The target was an FeS cluster biogenesis domain-containing protein, and the sequence used may represent a single domain of it: MLTLTPSASTVVKEIVDRSGAPAGAGLRIDTEDAAGTEFGVAIAPAPEERDSVVEQEGARVYLAENAAKALDDKTLDAHVAEDGRVAFDILPQRV

Its site combined a hydrophobic surface, formed by a helix and several strands, with a strand edge available for backbone pairing and charged residues around the rim. The starting design was a 64-residue minibinder: SNGYEADYYEFRIPQDDGSYLYALVALFRFKGEWLFFAQLVNDSPDDYEFEVDDYGNARFRRKQ

Modelled complex:
Amino acid sequence: MLTLTPSASTVVKEIVDRSGAPAGAGLRIDTEDAAGTEFGVAIAPAPEERDSVVEQEGARVYLAENAAKALDDKTLDAHVAEDGRVAFDILPQRV
Amino acid sequence: SNGYEADYYEFRIPQDDGSYLYALVALFRFKGEWLFFAQLVNDSPDDYEFEVDDYGNARFRRKQ
């Protein structure tokens, strides 16, 4: 299952809060598994019926079925790059 | 366009062949509302700049 570092949880909460979305909203990640035409990141007001829900330290991430499989052994991390942009890294969870 | 309020984020997505895809994200203010835009690119995020037209349509455009 995807996990979030404390830094990533903080940033995800901030993105969702600043967007003005209703209570229960989260950051939704979707991927095209085979042939891979899009990797989508959006704010969703609620999880879709088949979404996996990752809730960690007040951050909500909703994963489409393909994204949940692709990120099952991953950790989402976040840091501020030198240009001031927040960079999310998708890292393996361990050896 | 320049001069509007926006925060920028990027996701670096490793591929099986050792390369990366990037999801470039902007949370930007347009006509009093915060809007979210994301675009997938397959080369350096530093080569792109964010643009919004008068109707709120957003994109990341490759610098010349």
């Amino acid at each position: 299952m995807l996990t979030l570092t404390p830094s990533a949880s903080t940033v995800v909460k901030e993105i969702v809060d600043r967007s003005g979305a209703p209570a229960g909203a989260g950051l939704r990640i979707d991927t095209e598994d085979a042939a891979g035409t899009e990797f989508g990141v959006a704010i969703a007001p609620a999880p879709e019926e088949r979404d996996s829900v990752v809730e960690q330290e007040g951050a909500r991430v909703y994963l489409a079925e393909n994204a949940a499989k692709a990120l099952d052994d991953k950790t989402l991390d976040a840091h501020v790059a030198e240009d001031g942009r927040v960079a999310f890294d998708i890292l393996p969870q361990r050896v | 366009s320049n001069g509007y309020e926006a925060d920028y984020y990027e996701f670096r997505i490793p591929q099986d062949d050792g390369s990366y895809l990037y999801a470039l994200v902007a949370l930007f203010r347009f006509k009093g509302e915060w809007l979210f835009f994301a675009q997938l690119v397959n080369d350096s995020p530093d080569d792109y700049e964010f643009e919004v037209d008068d109707y709120g349509n957003a994109r990341f455009r490759r610098k010349q």

Every structure and every effect on binding described here was computed, not measured.

At the start, the binder's first strand paired with the target's, with Y8, E10 and R12 making backbone hydrogen bonds to target V86 and F88. The alternating residues Y9, F11 and I13 lay against the hydrophobic surface, as did F36 from the binder's third strand. Binder D7, E10 and R12 formed salt bridges with target R18, R85 and D89, respectively. Each candidate was a single swap in the working design, meaning the best design up to that point, and was compared with it.

Incorporating F11L was predicted to reduce affinity. In the binder's first strand, F11 had rested against target V41, L76 and F88, whereas the leucine variant could not be placed on the target with confidence. Leucine is hydrophobic too, so the loss may have reflected its shorter reach and lack of a flat ring. F11 was retained.

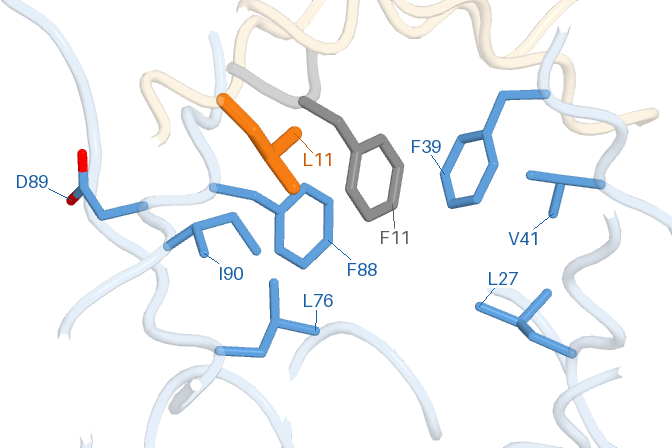
The F11L swap near target F39, V41, L76 and F88, with the old side chain in gray, the new one in orange and target residues in blue. These views use one predicted model apiece and draw its polar contacts as dashes; the text counts only contacts that most of the models share.

Predicted affinity following L21K, with the working design as reference, increased greatly. The leucine, on the second strand, had made no consistent contact with the target. Lysine lay against target loop residue E38 and formed a salt bridge with it, which plausibly put an idle position to use. Elsewhere, binder Q15 engaged target T37 and binder D46 gained a salt bridge to target R85, while binder A23 and L40 lost contact with target F39. This candidate became the working design.

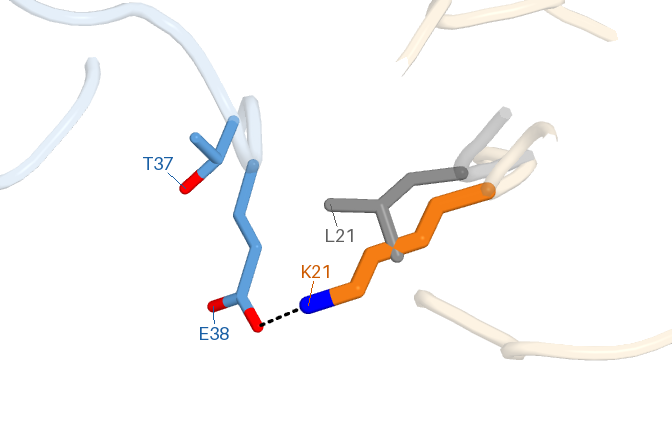
The L21K swap beside target T37 and E38.

Q15R in the binder likely made a better binder than the working design. The glutamine, on the first strand, had touched target T37 and hydrogen-bonded to its backbone, while arginine only grazed that residue, so the local contacts did not explain the gain. However, binder F11 now reached target F39, and binder K21 settled against T37. Another positive charge near the loop carrying target E38 may also have helped. Q15R was carried forward alongside L21K.

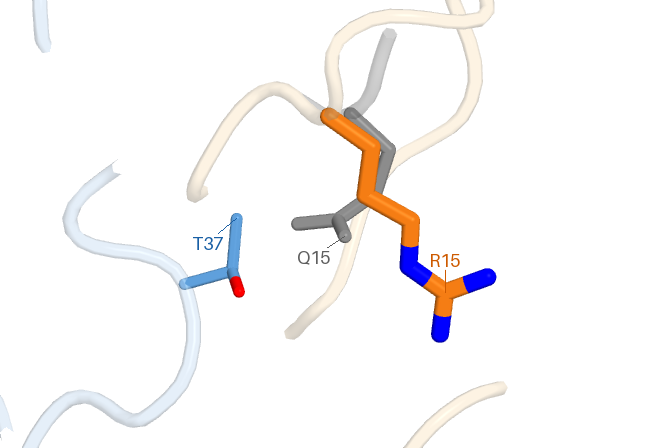
The Q15R swap beside target T37.

Edited by Y8W, the binder was expected to bind much less strongly. In the working design, first-strand Y8 made only glancing contact with target R85 and V86. Tryptophan leaned more fully on R85, but binder F36 lost its contact with I15 in the target helix. The bulkier ring may have bought contact at the rim at the expense of the hydrophobic center, and the swap was dropped.

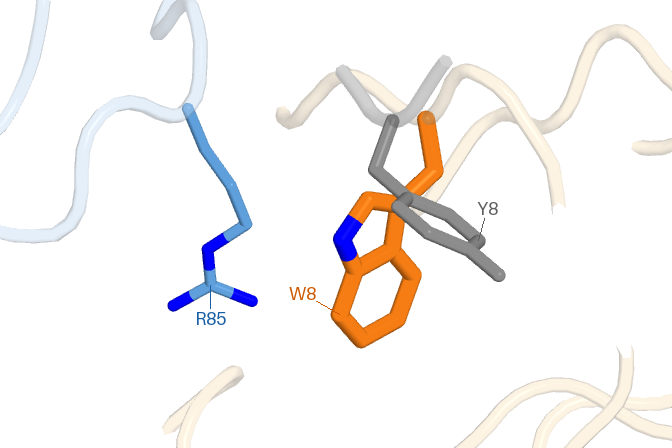
The Y8W swap beside target R85.

Incorporating Y9F sharply reduced computed affinity. Y9, on the first strand, had spanned target V11 and I15 in the helix and V86 and F88 in the paired strand. Phenylalanine lost V11, and elsewhere binder W34 came away from target R18 and binder F36 from target I15. Since only a hydroxyl had been removed, that group seemed to help seat the binder against the helix, although no hydrogen bond was seen for it. Y9 stayed.

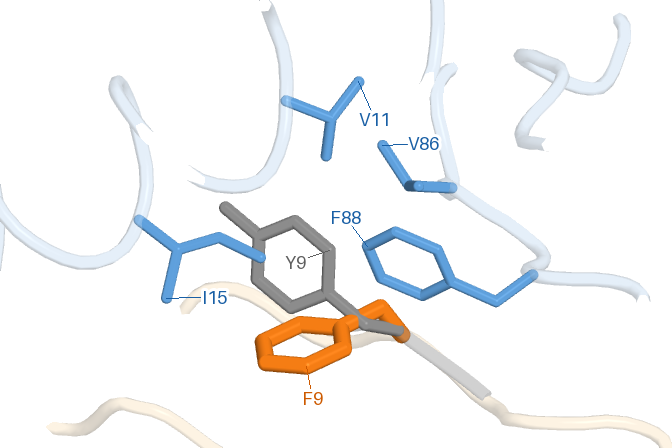
The Y9F swap among target V11, I15, V86 and F88.

Modelled affinity following F11Y fell far below that of the working design. Binder F11 had been surrounded by target F39, V41, L76 and F88, and with tyrosine no reliable bound arrangement emerged. A hydroxyl among these nonpolar side chains would probably give up its water without finding a partner, and could also crowd the pocket. The candidate was set aside.

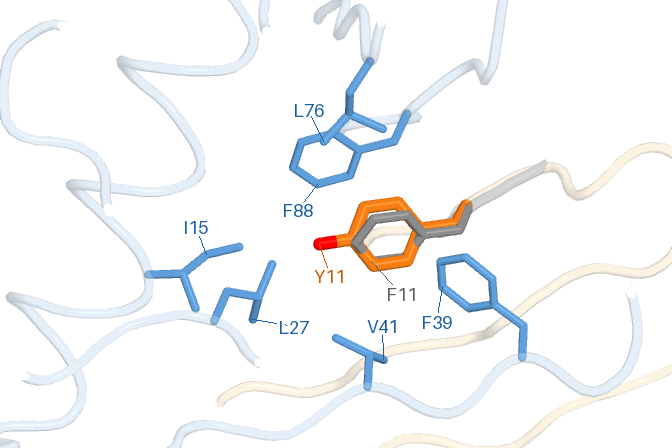
The F11Y variant laid onto the earlier design's pose, with target F39, V41, L76 and F88 around it.

F36Y likely made a far poorer binder than the working design. From the third strand, F36 had reached target I15, L27, V41, A42 and I43, of which tyrosine kept only A42. The binder's own L27 also lost target R18, and renewed contact between binder L40 and target F39 did not compensate. The polar tip apparently kept the ring from settling into this hydrophobic patch, and F36 was retained.

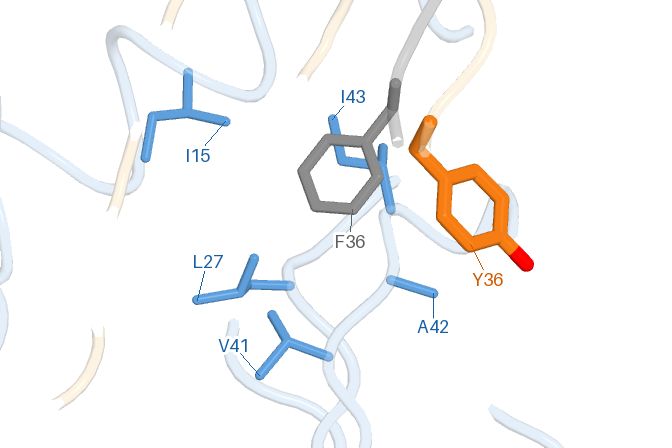
The F36Y swap among target I15, L27, V41, A42 and I43.

With E10D, the binder was predicted to bind more strongly. Aspartate preserved what glutamate had done in the first strand: the salt bridge to target R85, the contact with A87 and the backbone hydrogen bonds to V86 and F88. It also nestled against R85, as did P45 from a binder loop. The shorter side chain may have held the arginine closer to the binder while supplying the same charge. E10D joined L21K/Q15R in the working design.

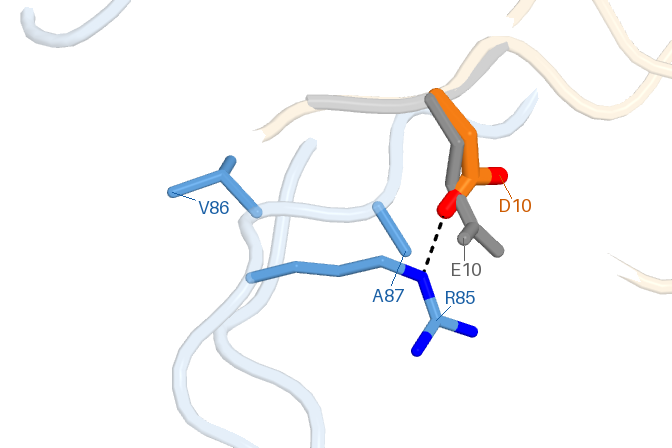
The E10D swap beside target R85, V86 and A87.

Incorporating I13Y was predicted to cut affinity substantially. The first-strand isoleucine had rested on target F39, and tyrosine touched both F39 and I90. Around it, however, binder F11 and A23 lost F39, and binder K21 shifted its packing from target T37 to E38. The large ring seemed to disturb its neighbors' fit around F39, so the more compact I13 remained.

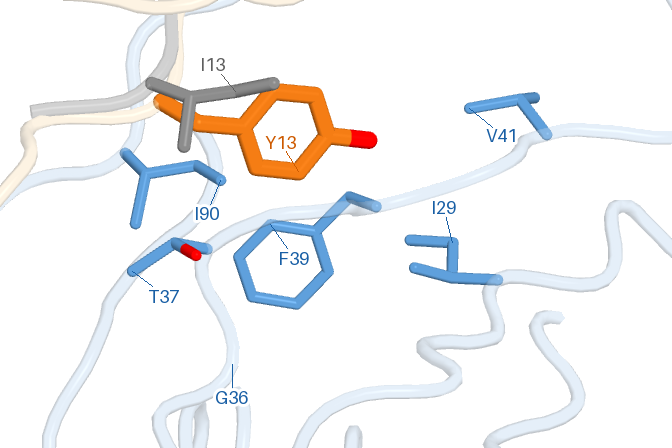
The I13Y swap near target T37, F39, V41 and I90.

Computed affinity following F11Y, this time in the working design containing D10, decreased steeply. The phenylalanine had contacted target L27 as well as F39, V41, L76 and F88, and the tyrosine variant again gave no trustworthy complex. The same result in both backgrounds strengthened the inference that this pocket disfavored a hydroxyl. The working design was unchanged.

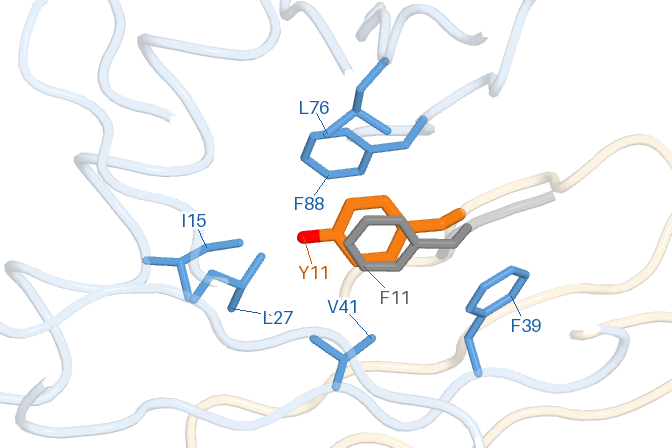
The F11Y swap among target I15, L27, F39, V41, L76 and F88.

F36W likely gave a poorer binder than the working design. Tryptophan kept the third strand's contacts with target I15, L27, V41, A42 and I43 and added a hydrogen bond to the V41 backbone, while binder P14 gained target I90. Those contacts did not account for the decline. Both replacements for F36 were larger and more polar, and tryptophan's ability to satisfy its polar group may be why it cost less than tyrosine. It was not kept.

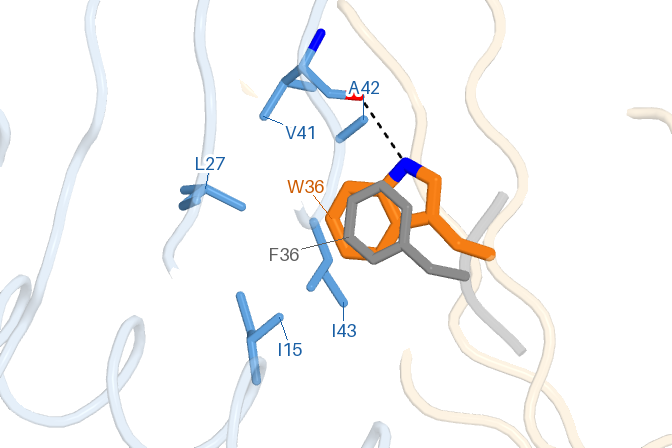
The F36W swap with target I15, L27, V41, A42 and I43.

Edited by L27F, the binder was expected to hold the target far less strongly. At this second-strand position, both leucine and phenylalanine lay against R18 and S19 of the target helix. The losses came elsewhere, as binder W34 parted from target R18 and binder A23 from target F39. The larger, stiffer ring may have displaced W34 and shifted the binder's sheet. Leucine stayed in place.

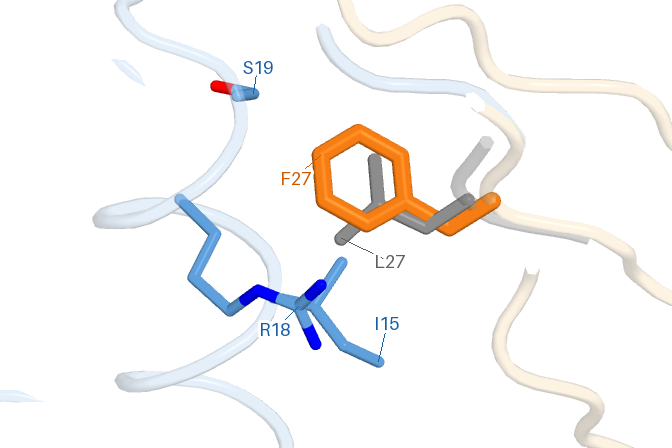
The binder's L27F swap beside target I15, R18 and S19.

Incorporating Y9R caused a large drop in predicted affinity. Tyrosine had filled the space between target V11, I15, V86 and F88, but the arginine variant had no dependable placement on the target. A flexible, charged side chain was presumably a poor substitute for a ring in such nonpolar surroundings, and the swap was discarded.

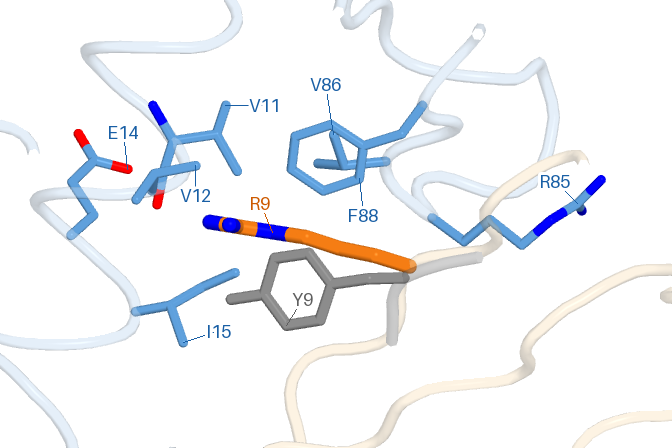
The Y9R variant laid onto the earlier design's pose, near target V11, E14, I15, V86 and F88.

Relative to the working design, modelled affinity following D46L decreased greatly. In a binder loop, D46 had sat close to the like-charged target D83 while forming a salt bridge with target R85. Leucine scarcely reached either. Removing the charge removed the possible repulsion, but the salt bridge was apparently worth more, and D46 was retained.

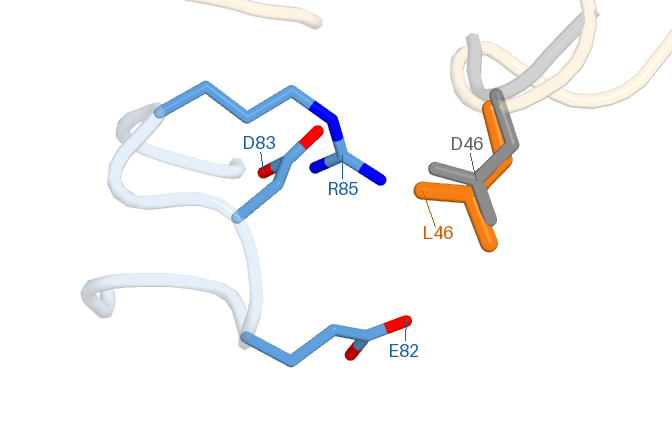
The D46L swap near target E82, D83 and R85.

L40Q likely produced a much poorer binder than the working design. The third-strand leucine had lain against target E38. Glutamine kept that contact, reached target F39 and hydrogen-bonded to its backbone, but binder F11 and A23 lost F39, and binder K21 lost target T37. I13Y had shed these same contacts, suggesting that the existing fit around this part of the target mattered more than a local addition. L40 stayed.

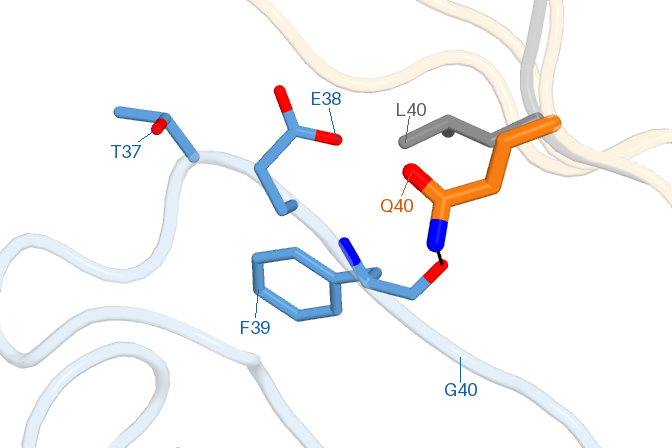
The L40Q swap beside target T37, E38, F39 and G40.

With Y9L, the binder was predicted to bind far less strongly. In place of tyrosine's contacts with target V11, I15, V86 and F88, there was no convincing bound structure to examine. Taken with the phenylalanine and arginine candidates, this suggested that neither hydrophobicity nor length alone sufficed, and that the position needed the ring and hydroxyl together. The swap was not adopted.

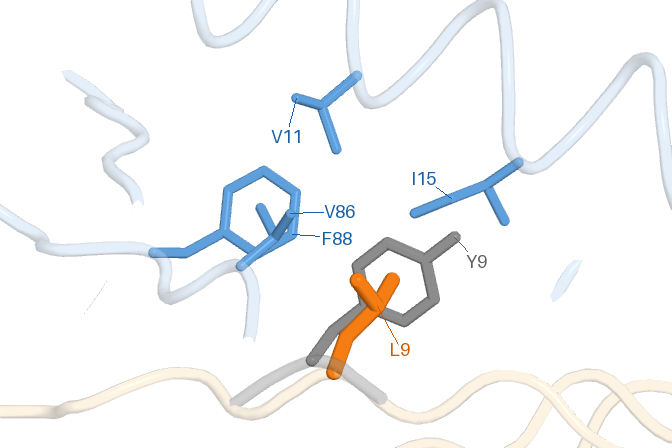
The Y9L swap among target V11, I15, V86 and F88.

Incorporating R12K lowered computed affinity by a wide margin. Lysine kept the first strand's backbone hydrogen bond to target F88 but lost the salt bridge to target D89. The charge was unchanged, so arginine's longer reach and broad guanidinium group were probably what allowed that pairing. R12 was retained.

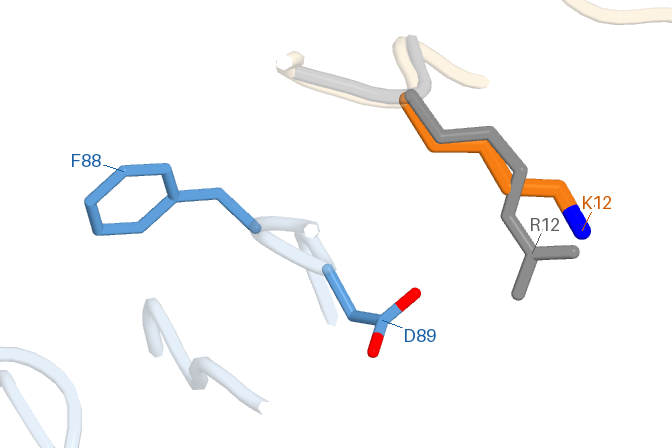
The R12K swap beside target F88 and D89.

Predicted affinity following Y8L decreased against the working design. Like tyrosine, leucine rested on target R85 and made the backbone hydrogen bond to V86, so the contacts offered no clear explanation. A flat ring of moderate size may have suited this first-strand position better than either branched leucine or bulky tryptophan. Y8 was kept.

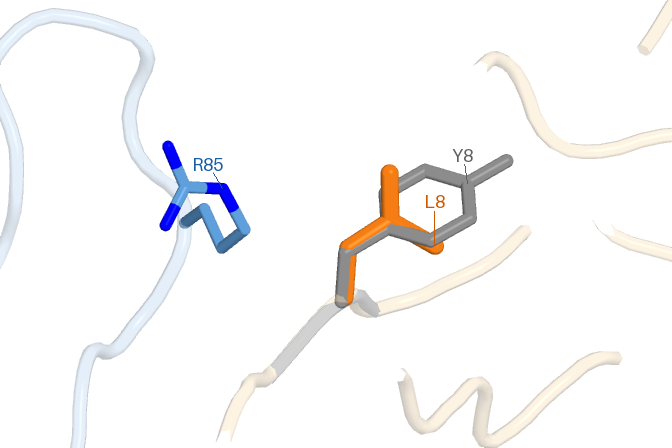
The Y8L swap beside target R85.

The best design overall carried E10D/L21K/Q15R, had a confidently modelled interface and was predicted to bind far better than the start: SNGYEADYYDFRIPRDDGSYKYALVALFRFKGEWLFFAQLVNDSPDDYEFEVDDYGNARFRRKQ

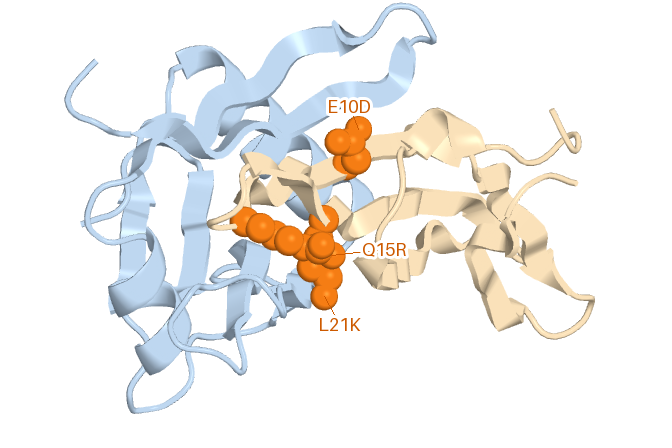
The whole final complex, with the target in pale blue, the binder in pale orange and the side chains changed by E10D/L21K/Q15R as orange spheres.

The predictions favored a binder whose first strand paired with target V86 and F88 and whose aromatic residues closely matched the hydrophobic surface. That meant tyrosine at binder position 9, between the target's helix and strand, and phenylalanine at positions 11 and 36, against the nonpolar patches around target V41. Beside these, they favored tyrosine at position 8 and aliphatic side chains at binder I13, L27 and L40.

Around the rim, the predictions favored complementary charges of the appropriate length: aspartate at binder positions 10 and 46 for target R85, arginine at 12 for target D89, and lysine at 21 for target E38. Arginine was also preferred to glutamine at 15, though it made little direct contact. They disfavored trading the central rings for leucine, adding polar groups at 11 or 36, enlarging positions 8, 13 or 27, and giving up a salt bridge. New local contacts were generally a poor bargain in these models when they loosened binder F11 from target F39 or binder F36 from target I15.